The target is an addiction module toxin of the bacterial RelE/StbE family.

Target sequence: MTDWRRNTEMRRYQIRITELAEEDIENAGDYIAHKLKNPSAAERTVRGIRAKINSLADFPERNELDEDELLAGLGVRKDYYRNYKIYYVIEKDTIYIVRILHMLVDSKAWLYRTFGL

Starting antibody Fv, numbered sequentially along each chain: VH: QVQLQESGPGLVKPSETLSLTCTVSGFSISRYHLHWVRQAPGKGLEWLGVILDSGSTYYNTPFTSRLTISVDTSKNQFSLKLSSVTAADTAVYYCAREKDHYLDHWGQGTLVTVSS VL: EIVLTQSPDFQSVTPKEKVTITCRASQSNVNDVHWYQQKPDQSPKLLIKHDGFLNSGIPSRFSGSGSGTDFTLTINSLEAEDAATYYCQQNSGPPLTFGQGTKLEIK

The two are predicted to dock like this:
């Protein structure tokens, strides 16, 4: 639990990981395990990404809207685990995990394609 | 470009309320998280709290009962009120903008002295 | 609360020397740290973000890295203008916290 104090009521969010985001997690794990020859780091990374995703249910607004005007207009936010960005949107009481991208990837190009921009 | 500027009284009496305003320019305050940080003379940086782009506020534990952060989007300003001050609240107060979990732009800071 | 412990607290350094400042996190849930430089009577200035990415306009003699709970800031060839106090900062686990600072002085 965090030390931060919230207002009088806490919202509880459901988390849904999209098919593209699930593929992103698998691809990150496969890359580390096989291309980098480090299966123990792959396991830790995948577990860490999923733990970070689950932590969003308590405090999804801790991360600001994306700096790109179009993505911000769509409500896109991101969080980080190690070298990975975790992109999501908040819709009512549900958090949709949209993409998980390596920090060195051109995230704008990938997100534009994901949203049909 | 992106600028933040603190303003407010430099002297506050014990038990009264410290009130500061941060005026920003070069960005929309509704798109970023905005922080207050202070530094007592000769000491390190102490995080006070944040107002999120959503308007929600979060305060560091020692300050939860005394601190209020608020925003006025029409004036491009956000403010800090710290009630019941003592000499321990004497510090330079900074406002800062968060981007990607770091504070990329800071105000110049304003010294507030708590003294009778 | 995540405590960031910097080392050393203070160091007197000769120009052109290599300086390393460490920042150790009390918890393993710290993903990365960011580094700030603060000169006397000035506000902090962002140097390095996400362990090792230089902020715009920061000289290449500054570098950073992180592994586990240990994070470092390196100045490869110290210059006189680098005399300042340096802070690491995390925002992986609320609340946002700073290290206690490392003061560098020129001999």
């Amino acid at each position: 639990m965090t030390d931060w104090r919230r207002n009088t009521e806490m919202r509880r969010y459901q988390i849904r990981i999209t098919e593209l985001a699930e593929e992103d997690i698998e691809n990150a794990g496969d890359y580390i395990a096989h291309k980098l020859k480090n299966p123990s780091a792959a396991e830790r990374t995948v577990r860490g990404i999923r733990a970070k995703i689950n932590s969003l249910a308590d405090f999804p607004e801790r991360n600001e809207l994306d700096e790109d005007e179009l993505l911000a207009g769509l409500g896109v936010r991101k969080d980080y685990y190690r070298n990975y960005k975790i992109y999501y949107v908040i819709e009512k009481d549900t958090i949709y995990i949209v993409r998980i991208l390596h920090m060195l990837v051109d995230s704008k190009a990938w997100l534009y394609r994901t949203f049909g921009l | 470009q992106v600028q933040l500027q603190e303003s407010g009284p430099g002297l506050v009496k014990p038990s009264e309320t410290l009130s500061l305003t941060c005026t920003v320019s070069g960005f929309s305050i509704s798109r970023y998280h905005l922080h207050w940080v202070r530094q007592a003379p000769g000491k390190g940086l102490e995080w006070l709290g944040v107002i999120l782009d959503s308007g929600s506020t979060y305060y560091n534990t020692p300050f939860t009962s005394r601190l209020t952060i608020s925003v006025d989007t029409s004036k491009n300003q956000f403010s800090l009120k710290l009630s019941s001050v003592t000499a321990a609240d004497t510090a330079v107060y900074y406002c800062a903008r968060e981007k990607d979990h770091y504070l990329d732009h800071w105000g110049q800071g304003t010294l507030v002295t708590v003294s009778s | 609360e995540i405590v960031l412990t910097q080392s050393p607290d203070f160091q007197s350094v000769t120009p052109k020397e290599k300086v390393t400042i460490t920042c150790r996190a009390s918890q393993s849930n710290v993903n990365d740290v960011h580094w700030y430089q603060q000169k006397p009577d000035q506000s902090p200035k962002l140097l390095i973000k996400h362990d090792g990415f230089l902020n715009s306009g920061i000289p290449s003699r500054f570098s950073g890295s992180g592994s586990g709970t240990d994070f470092t800031l390196t100045i490869n060839s110290l210059e006189a203008e680098d005399a300042a106090t340096y802070y690491c900062q995390q925002n992986s686990g609320p609340p946002l916290t700073f290290g206690q600072g490392t003061k560098l002085e020129i001999k």

Every structure and binding outcome here is a prediction from modelled complexes, not a measurement.

## Step 1: Heavy D53Y

Heavy D53, in CDR-H2, forms a salt bridge with target R77, hydrogen-bonds to the L65 backbone and rests against E64. Could D53Y boost binding? No, it likely reduces it. Tyrosine still reaches all three residues and hydrogen-bonds to R77, but this apparently cannot replace the charge pair and backbone bond.

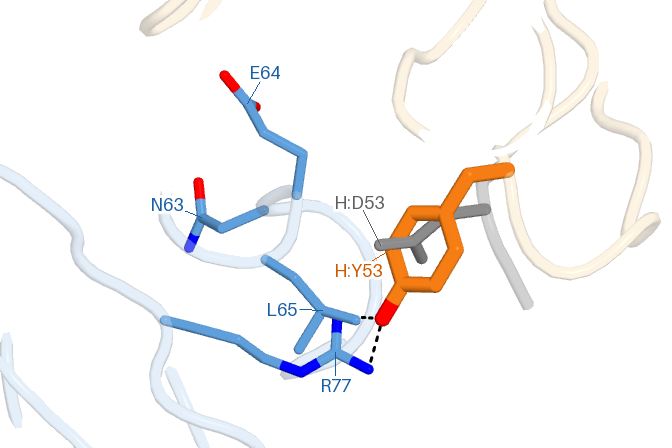
Heavy D53Y near target E64, L65 and R77, with the old side chain gray, the new one orange and target residues blue. Dashes in these pictures mark polar contacts in a single prediction; the text goes by what most predictions agree on, which may be fewer bonds.

## Step 2: Heavy D100P

In CDR-H3, heavy D100 pairs with target K78 and hydrogen-bonds to Y80, while its backbone bonds to E64. Is D100P a stronger or weaker binder than the parent sequence, our best design so far? A far weaker one, by prediction. No reliable pose emerges, though proline has neither a charge nor a backbone NH to offer.

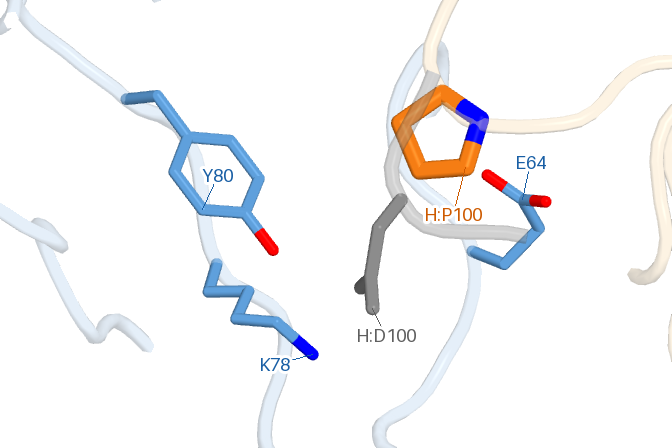
Heavy D100P beside target E64, K78 and Y80.

## Step 3: Light L96V

Light L96, in CDR-L3, has no lasting contact with the target. What should we expect from L96V? Probably unchanged binding. Valine makes no steady contact either, which may be why shortening the side chain matters little. We keep leucine.

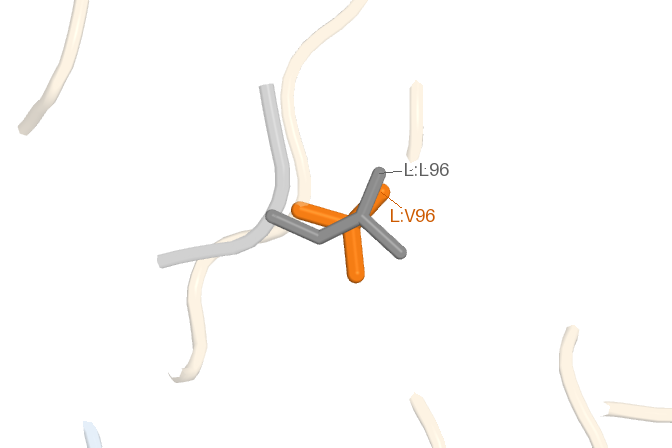
Light L96V, with no target residue near enough to draw.

## Step 4: Heavy D100E

Return to heavy D100 and its target partners E64, K78 and Y80. If our budget covers only improvements, does D100E qualify? It doesn't; predicted binding is flat. Glutamate loses the Y80 hydrogen bond but preserves the salt bridge and backbone bond, suggesting that those matter more.

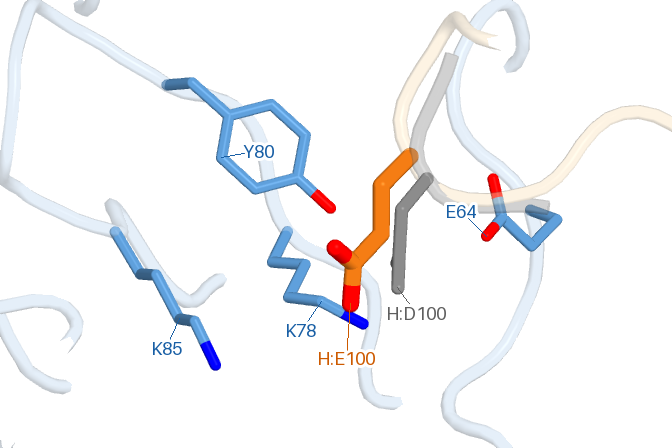
Heavy D100E among target E64, K78, Y80 and K85.

## Step 5: Light P94T

Light P94, in CDR-L3, nestles against target W4 and F59. Before we order P94T, does it hurt binding? Yes, modelled binding suffers. Threonine only grazes target R62, so the likely cost is the nonpolar contact between proline and the aromatic rings.

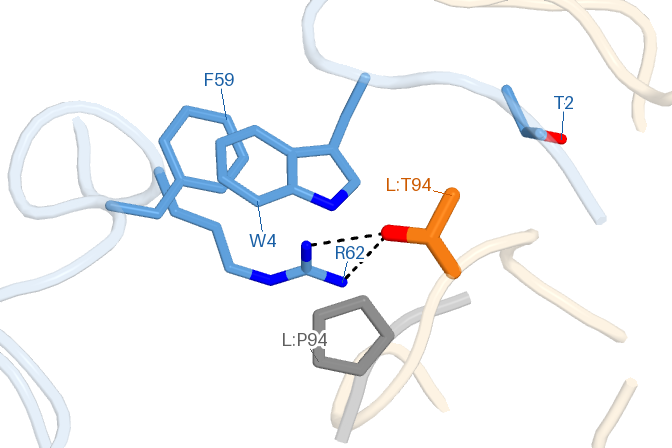
Light P94T near target W4, F59 and R62.

## Step 6: Heavy Y58W + light N31V

Heavy Y58 lies against target W4, R5 and F59, while light N31 touches target Y81 and hydrogen-bonds with R82. Does Y58W + N31V tend to improve or spoil binding? It is predicted to spoil it. Tryptophan loses R5, and valine merely brushes R82. Either mutation could be responsible.

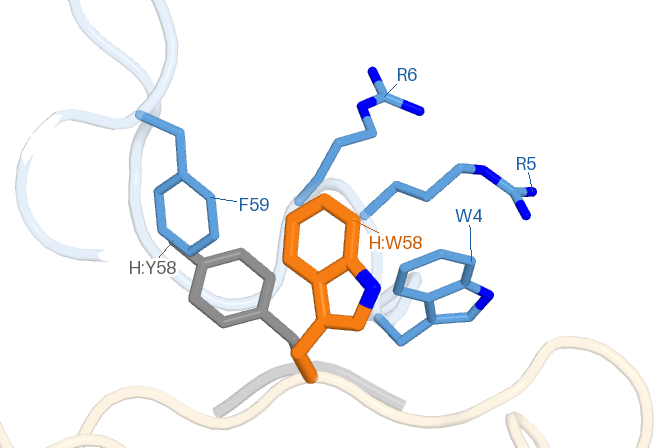
Heavy Y58W with target W4, R5, R6 and F59.

## Step 7: Heavy S54E

Heavy S54, in CDR-H2, just reaches target E61. Could S54E strengthen binding? No, it likely weakens it. Glutamate presses against E61, and heavy H33 loses its packing against target R62. Extra bulk may fit poorly here, particularly when it puts two acids together.

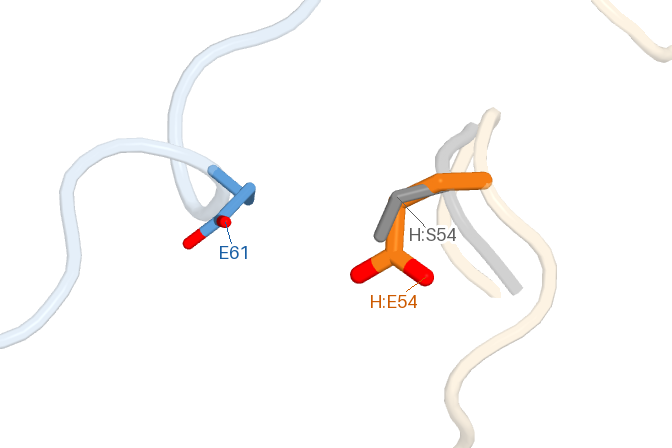
Heavy S54E next to target E61.

## Step 8: Heavy K99E

Heavy K99, in CDR-H3, forms a salt bridge with target E67. Which describes K99E, a stronger binder or a weaker one? A much weaker one, the model predicts. The pose is too uncertain to read contacts from, but reversing the charge plausibly turns attraction into repulsion.

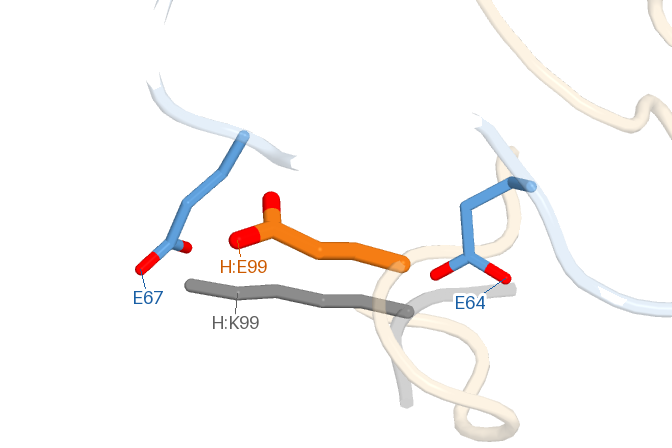
Heavy K99E near target E64 and E67.

## Step 9: Light N31S + N91L

Light N31 engages target Y81 and R82, and the backbone of light N91 bonds to target R62. What is the expected outcome of N31S + N91L? Probably diminished binding. Serine retains only the bond from its own backbone to R82, and leucine holds no steady contact. Lost hydrogen bonds may explain the drop, though we cannot divide the blame.

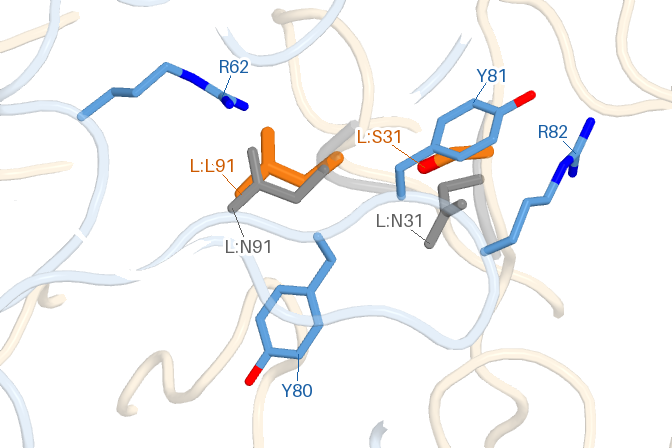
Light N31S + N91L with target R62, Y80, Y81 and R82.

## Step 10: Heavy L52Q + S54R

Heavy L52 sits against target F59 and E61, and heavy S54 skims E61. Does L52Q + S54R earn a place in our budget? It doesn't; computed binding goes down. Arginine gains a salt bridge to E61 but approaches the positive target R77, while glutamine gives up F59. Either drawback could outweigh the new pairing.

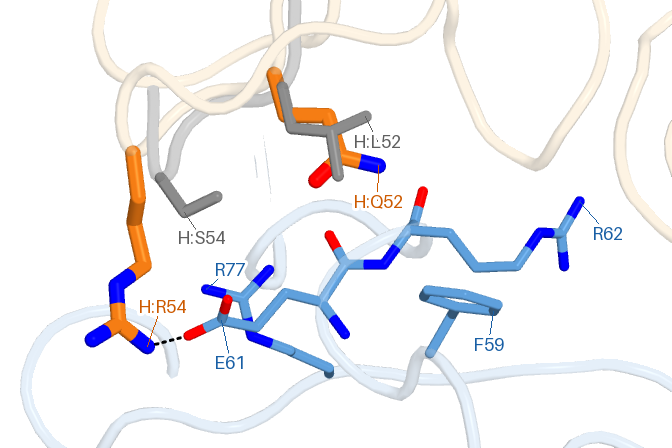
Heavy L52Q + S54R among target F59, E61, R62 and R77.

## Step 11: Heavy R31H + D53N

Heavy R31, in CDR-H1, brushes the target's acidic stretch from E64 to E69, and heavy D53 pairs with target R77. Would R31H + D53N hurt binding? Yes, it is expected to suffer. Histidine settles against target L65 with a backbone-to-backbone bond, while asparagine hardly reaches R77. The missing salt bridge is a suspect, as in step 1, but is not isolated here.

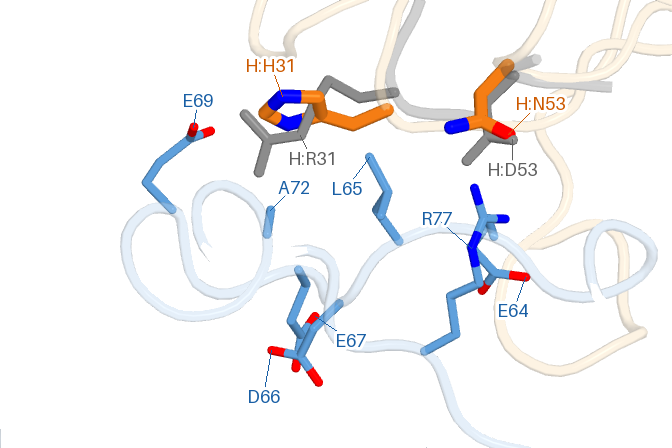
Heavy R31H + D53N near target E64, L65, E67 and R77.

## Step 12: Heavy R31I

Now take heavy R31 alone, with its faint contacts along that acidic stretch. Does R31I tend to improve or spoil binding? The prediction is that it spoils it. Isoleucine gains packing against target L65, so a positive charge near the acids may be worth more than a closer fit.

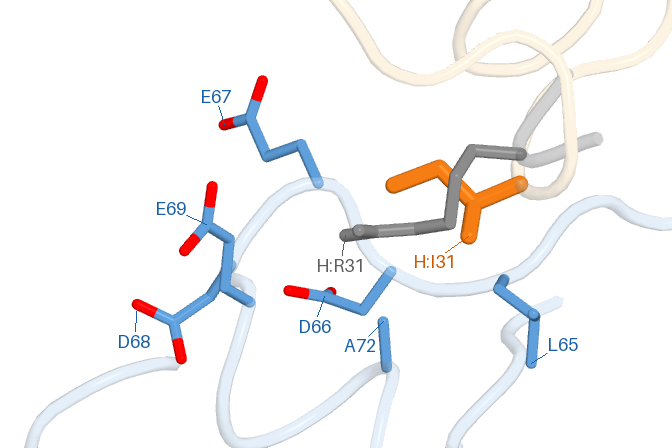
Heavy R31I alongside target L65 through E69 and A72.

## Step 13: Heavy Y32H

Heavy Y32, also in CDR-H1, lightly touches target E64. Could Y32H boost binding? No, it likely stays level. Histidine hydrogen-bonds to E64, but heavy H33 shifts its contacts and light N31 loses a bond to target R82. The changes may cancel, and tyrosine stays.

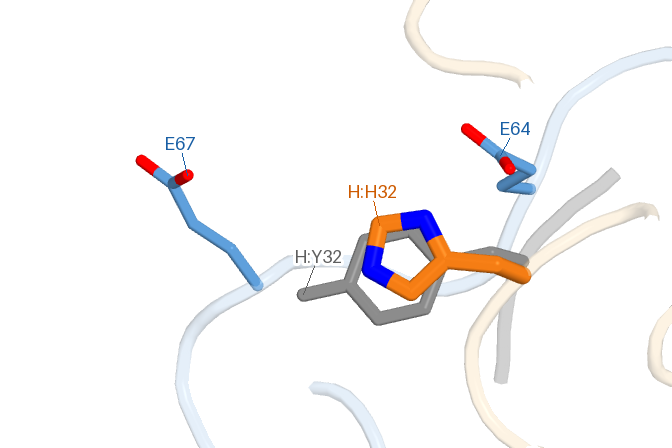
Heavy Y32H beside target E64 and E67.

## Step 14: Heavy H101Q + light V30L

Heavy H101, in CDR-H3, hydrogen-bonds to target R62 and N63 and leans on Y80. Light V30, in CDR-L1, grazes target R82. Is H101Q + V30L stronger or weaker than the parent sequence? Stronger, by prediction, and both mutations carry forward.

Glutamine bonds to target N63 and D79, leucine has no steady contact, and neighbouring light N31 gains a bond to target K52. The rearranged polar network may fit better, but neither mutation can claim the credit alone.

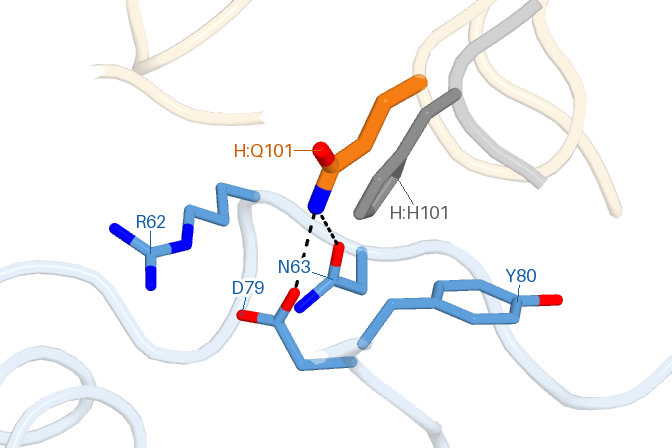
Heavy H101Q with target R62, N63, D79 and Y80.

## Step 15: Heavy S54F

In the new parent sequence, heavy S54 still only skims target E61. What do you expect from S54F? Probably diminished binding. The ring scarcely reaches target R77, and heavy L52 loses contact with E61. Together with S54E, this suggests that the position favors a small residue.

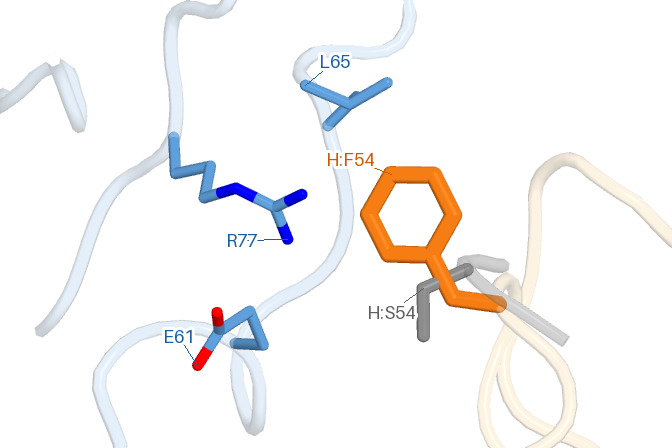
Heavy S54F near target E61, L65 and R77.

## Step 16: Heavy Y32E + light F53Y

Heavy Y32 lies at the edge of target E64 and E67, and light F53, in CDR-L2, rests on target M103. If we pay only for improvements, does Y32E + F53Y qualify? It doesn't; predicted binding falls sharply. The new tyrosine keeps M103 and bonds to target N83. Glutamate finds no steady partner, and heavy R31 loses a bond to the target D66 backbone, perhaps reflecting repulsion between acids.

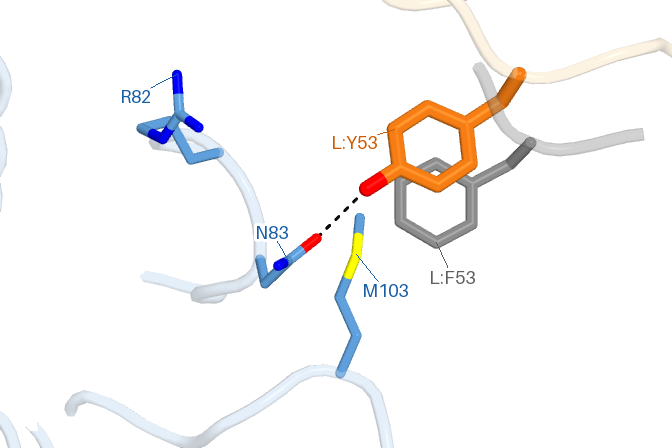
Light F53Y with target R82, N83 and M103.

## Step 17: Light F53Y

Start again from light F53 against target M103. Before we order F53Y by itself, does it hurt binding? No, it is modelled as essentially neutral, and we keep phenylalanine. The bond to target N83 reappears without evident benefit. This points to heavy Y32E as the main cause of the previous drop.

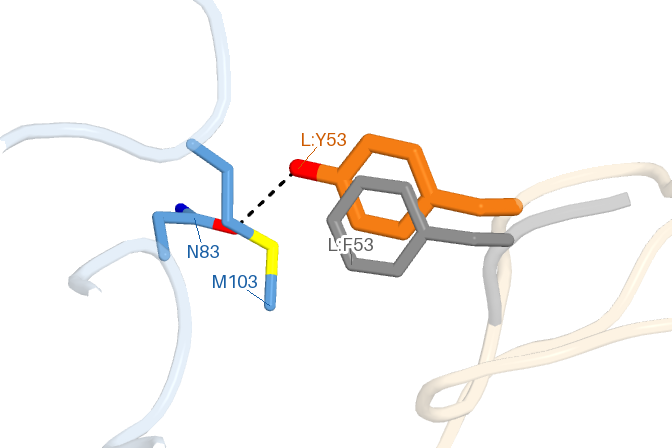
Light F53Y beside target N83 and M103.

## Step 18: Light G52E

Light G52, in CDR-L2, makes no persistent target contact. Does G52E tend to improve or spoil binding? It is predicted to improve it, and joins the parent sequence. Glutamate forms a salt bridge with target R82, and light F53 now packs against that arginine too. Supplying a complementary charge where there was no side chain likely explains the gain.

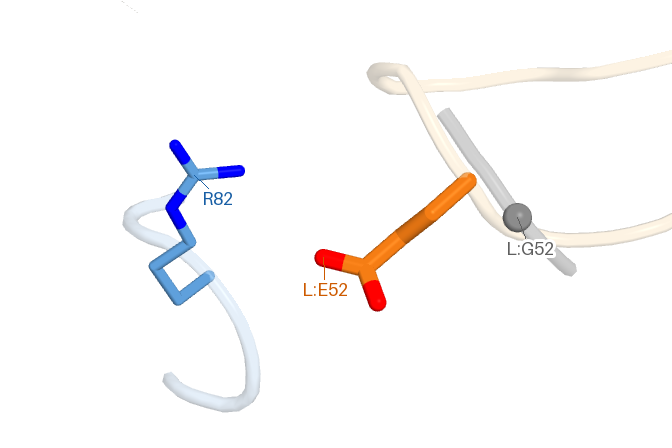
Light G52E next to target R82.

## The resulting design

The best design carries heavy H101Q + light V30L + light G52E. It is predicted to bind far better than the start, with a confidently modelled interface.

Final sequence: VH: QVQLQESGPGLVKPSETLSLTCTVSGFSISRYHLHWVRQAPGKGLEWLGVILDSGSTYYNTPFTSRLTISVDTSKNQFSLKLSSVTAADTAVYYCAREKDQYLDHWGQGTLVTVSS VL: EIVLTQSPDFQSVTPKEKVTITCRASQSNLNDVHWYQQKPDQSPKLLIKHDEFLNSGIPSRFSGSGSGTDFTLTINSLEAEDAATYYCQQNSGPPLTFGQGTKLEIK

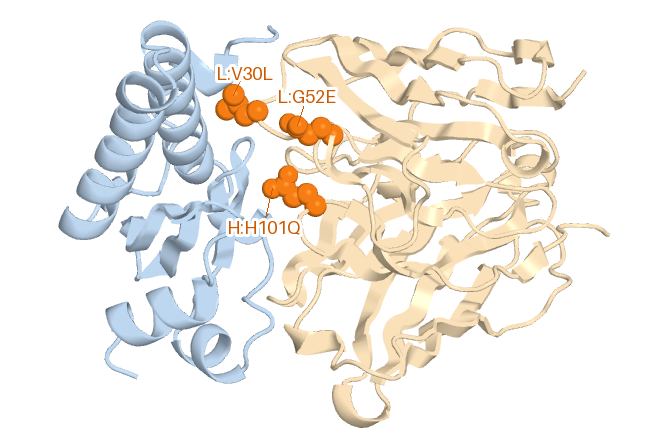
The final complex, with the target pale blue, the binder pale orange and side chains that differ from the start as orange spheres.

So what does this target want? The predictions favor matched charges: acids at heavy 53, heavy 100 and light 52 for target R77, K78 and R82 respectively, with light D51 also pairing with R82. Along the target's acidic stretch, they favor positive residues at heavy 31 and 99.

They also favor polar side chains at heavy 33, for the target backbone at E61 and R62, and at heavy 101, where glutamine, tested only alongside light V30L, reaches target N63 and D79. Heavy L52, heavy Y58 and light P94 provide nonpolar surfaces for target F59, and either phenylalanine or tyrosine at light 53 covers target M103.

The predictions argue against acids at heavy 32 or 99, proline at heavy 100, larger residues at heavy 54, and trading an existing salt bridge for extra packing.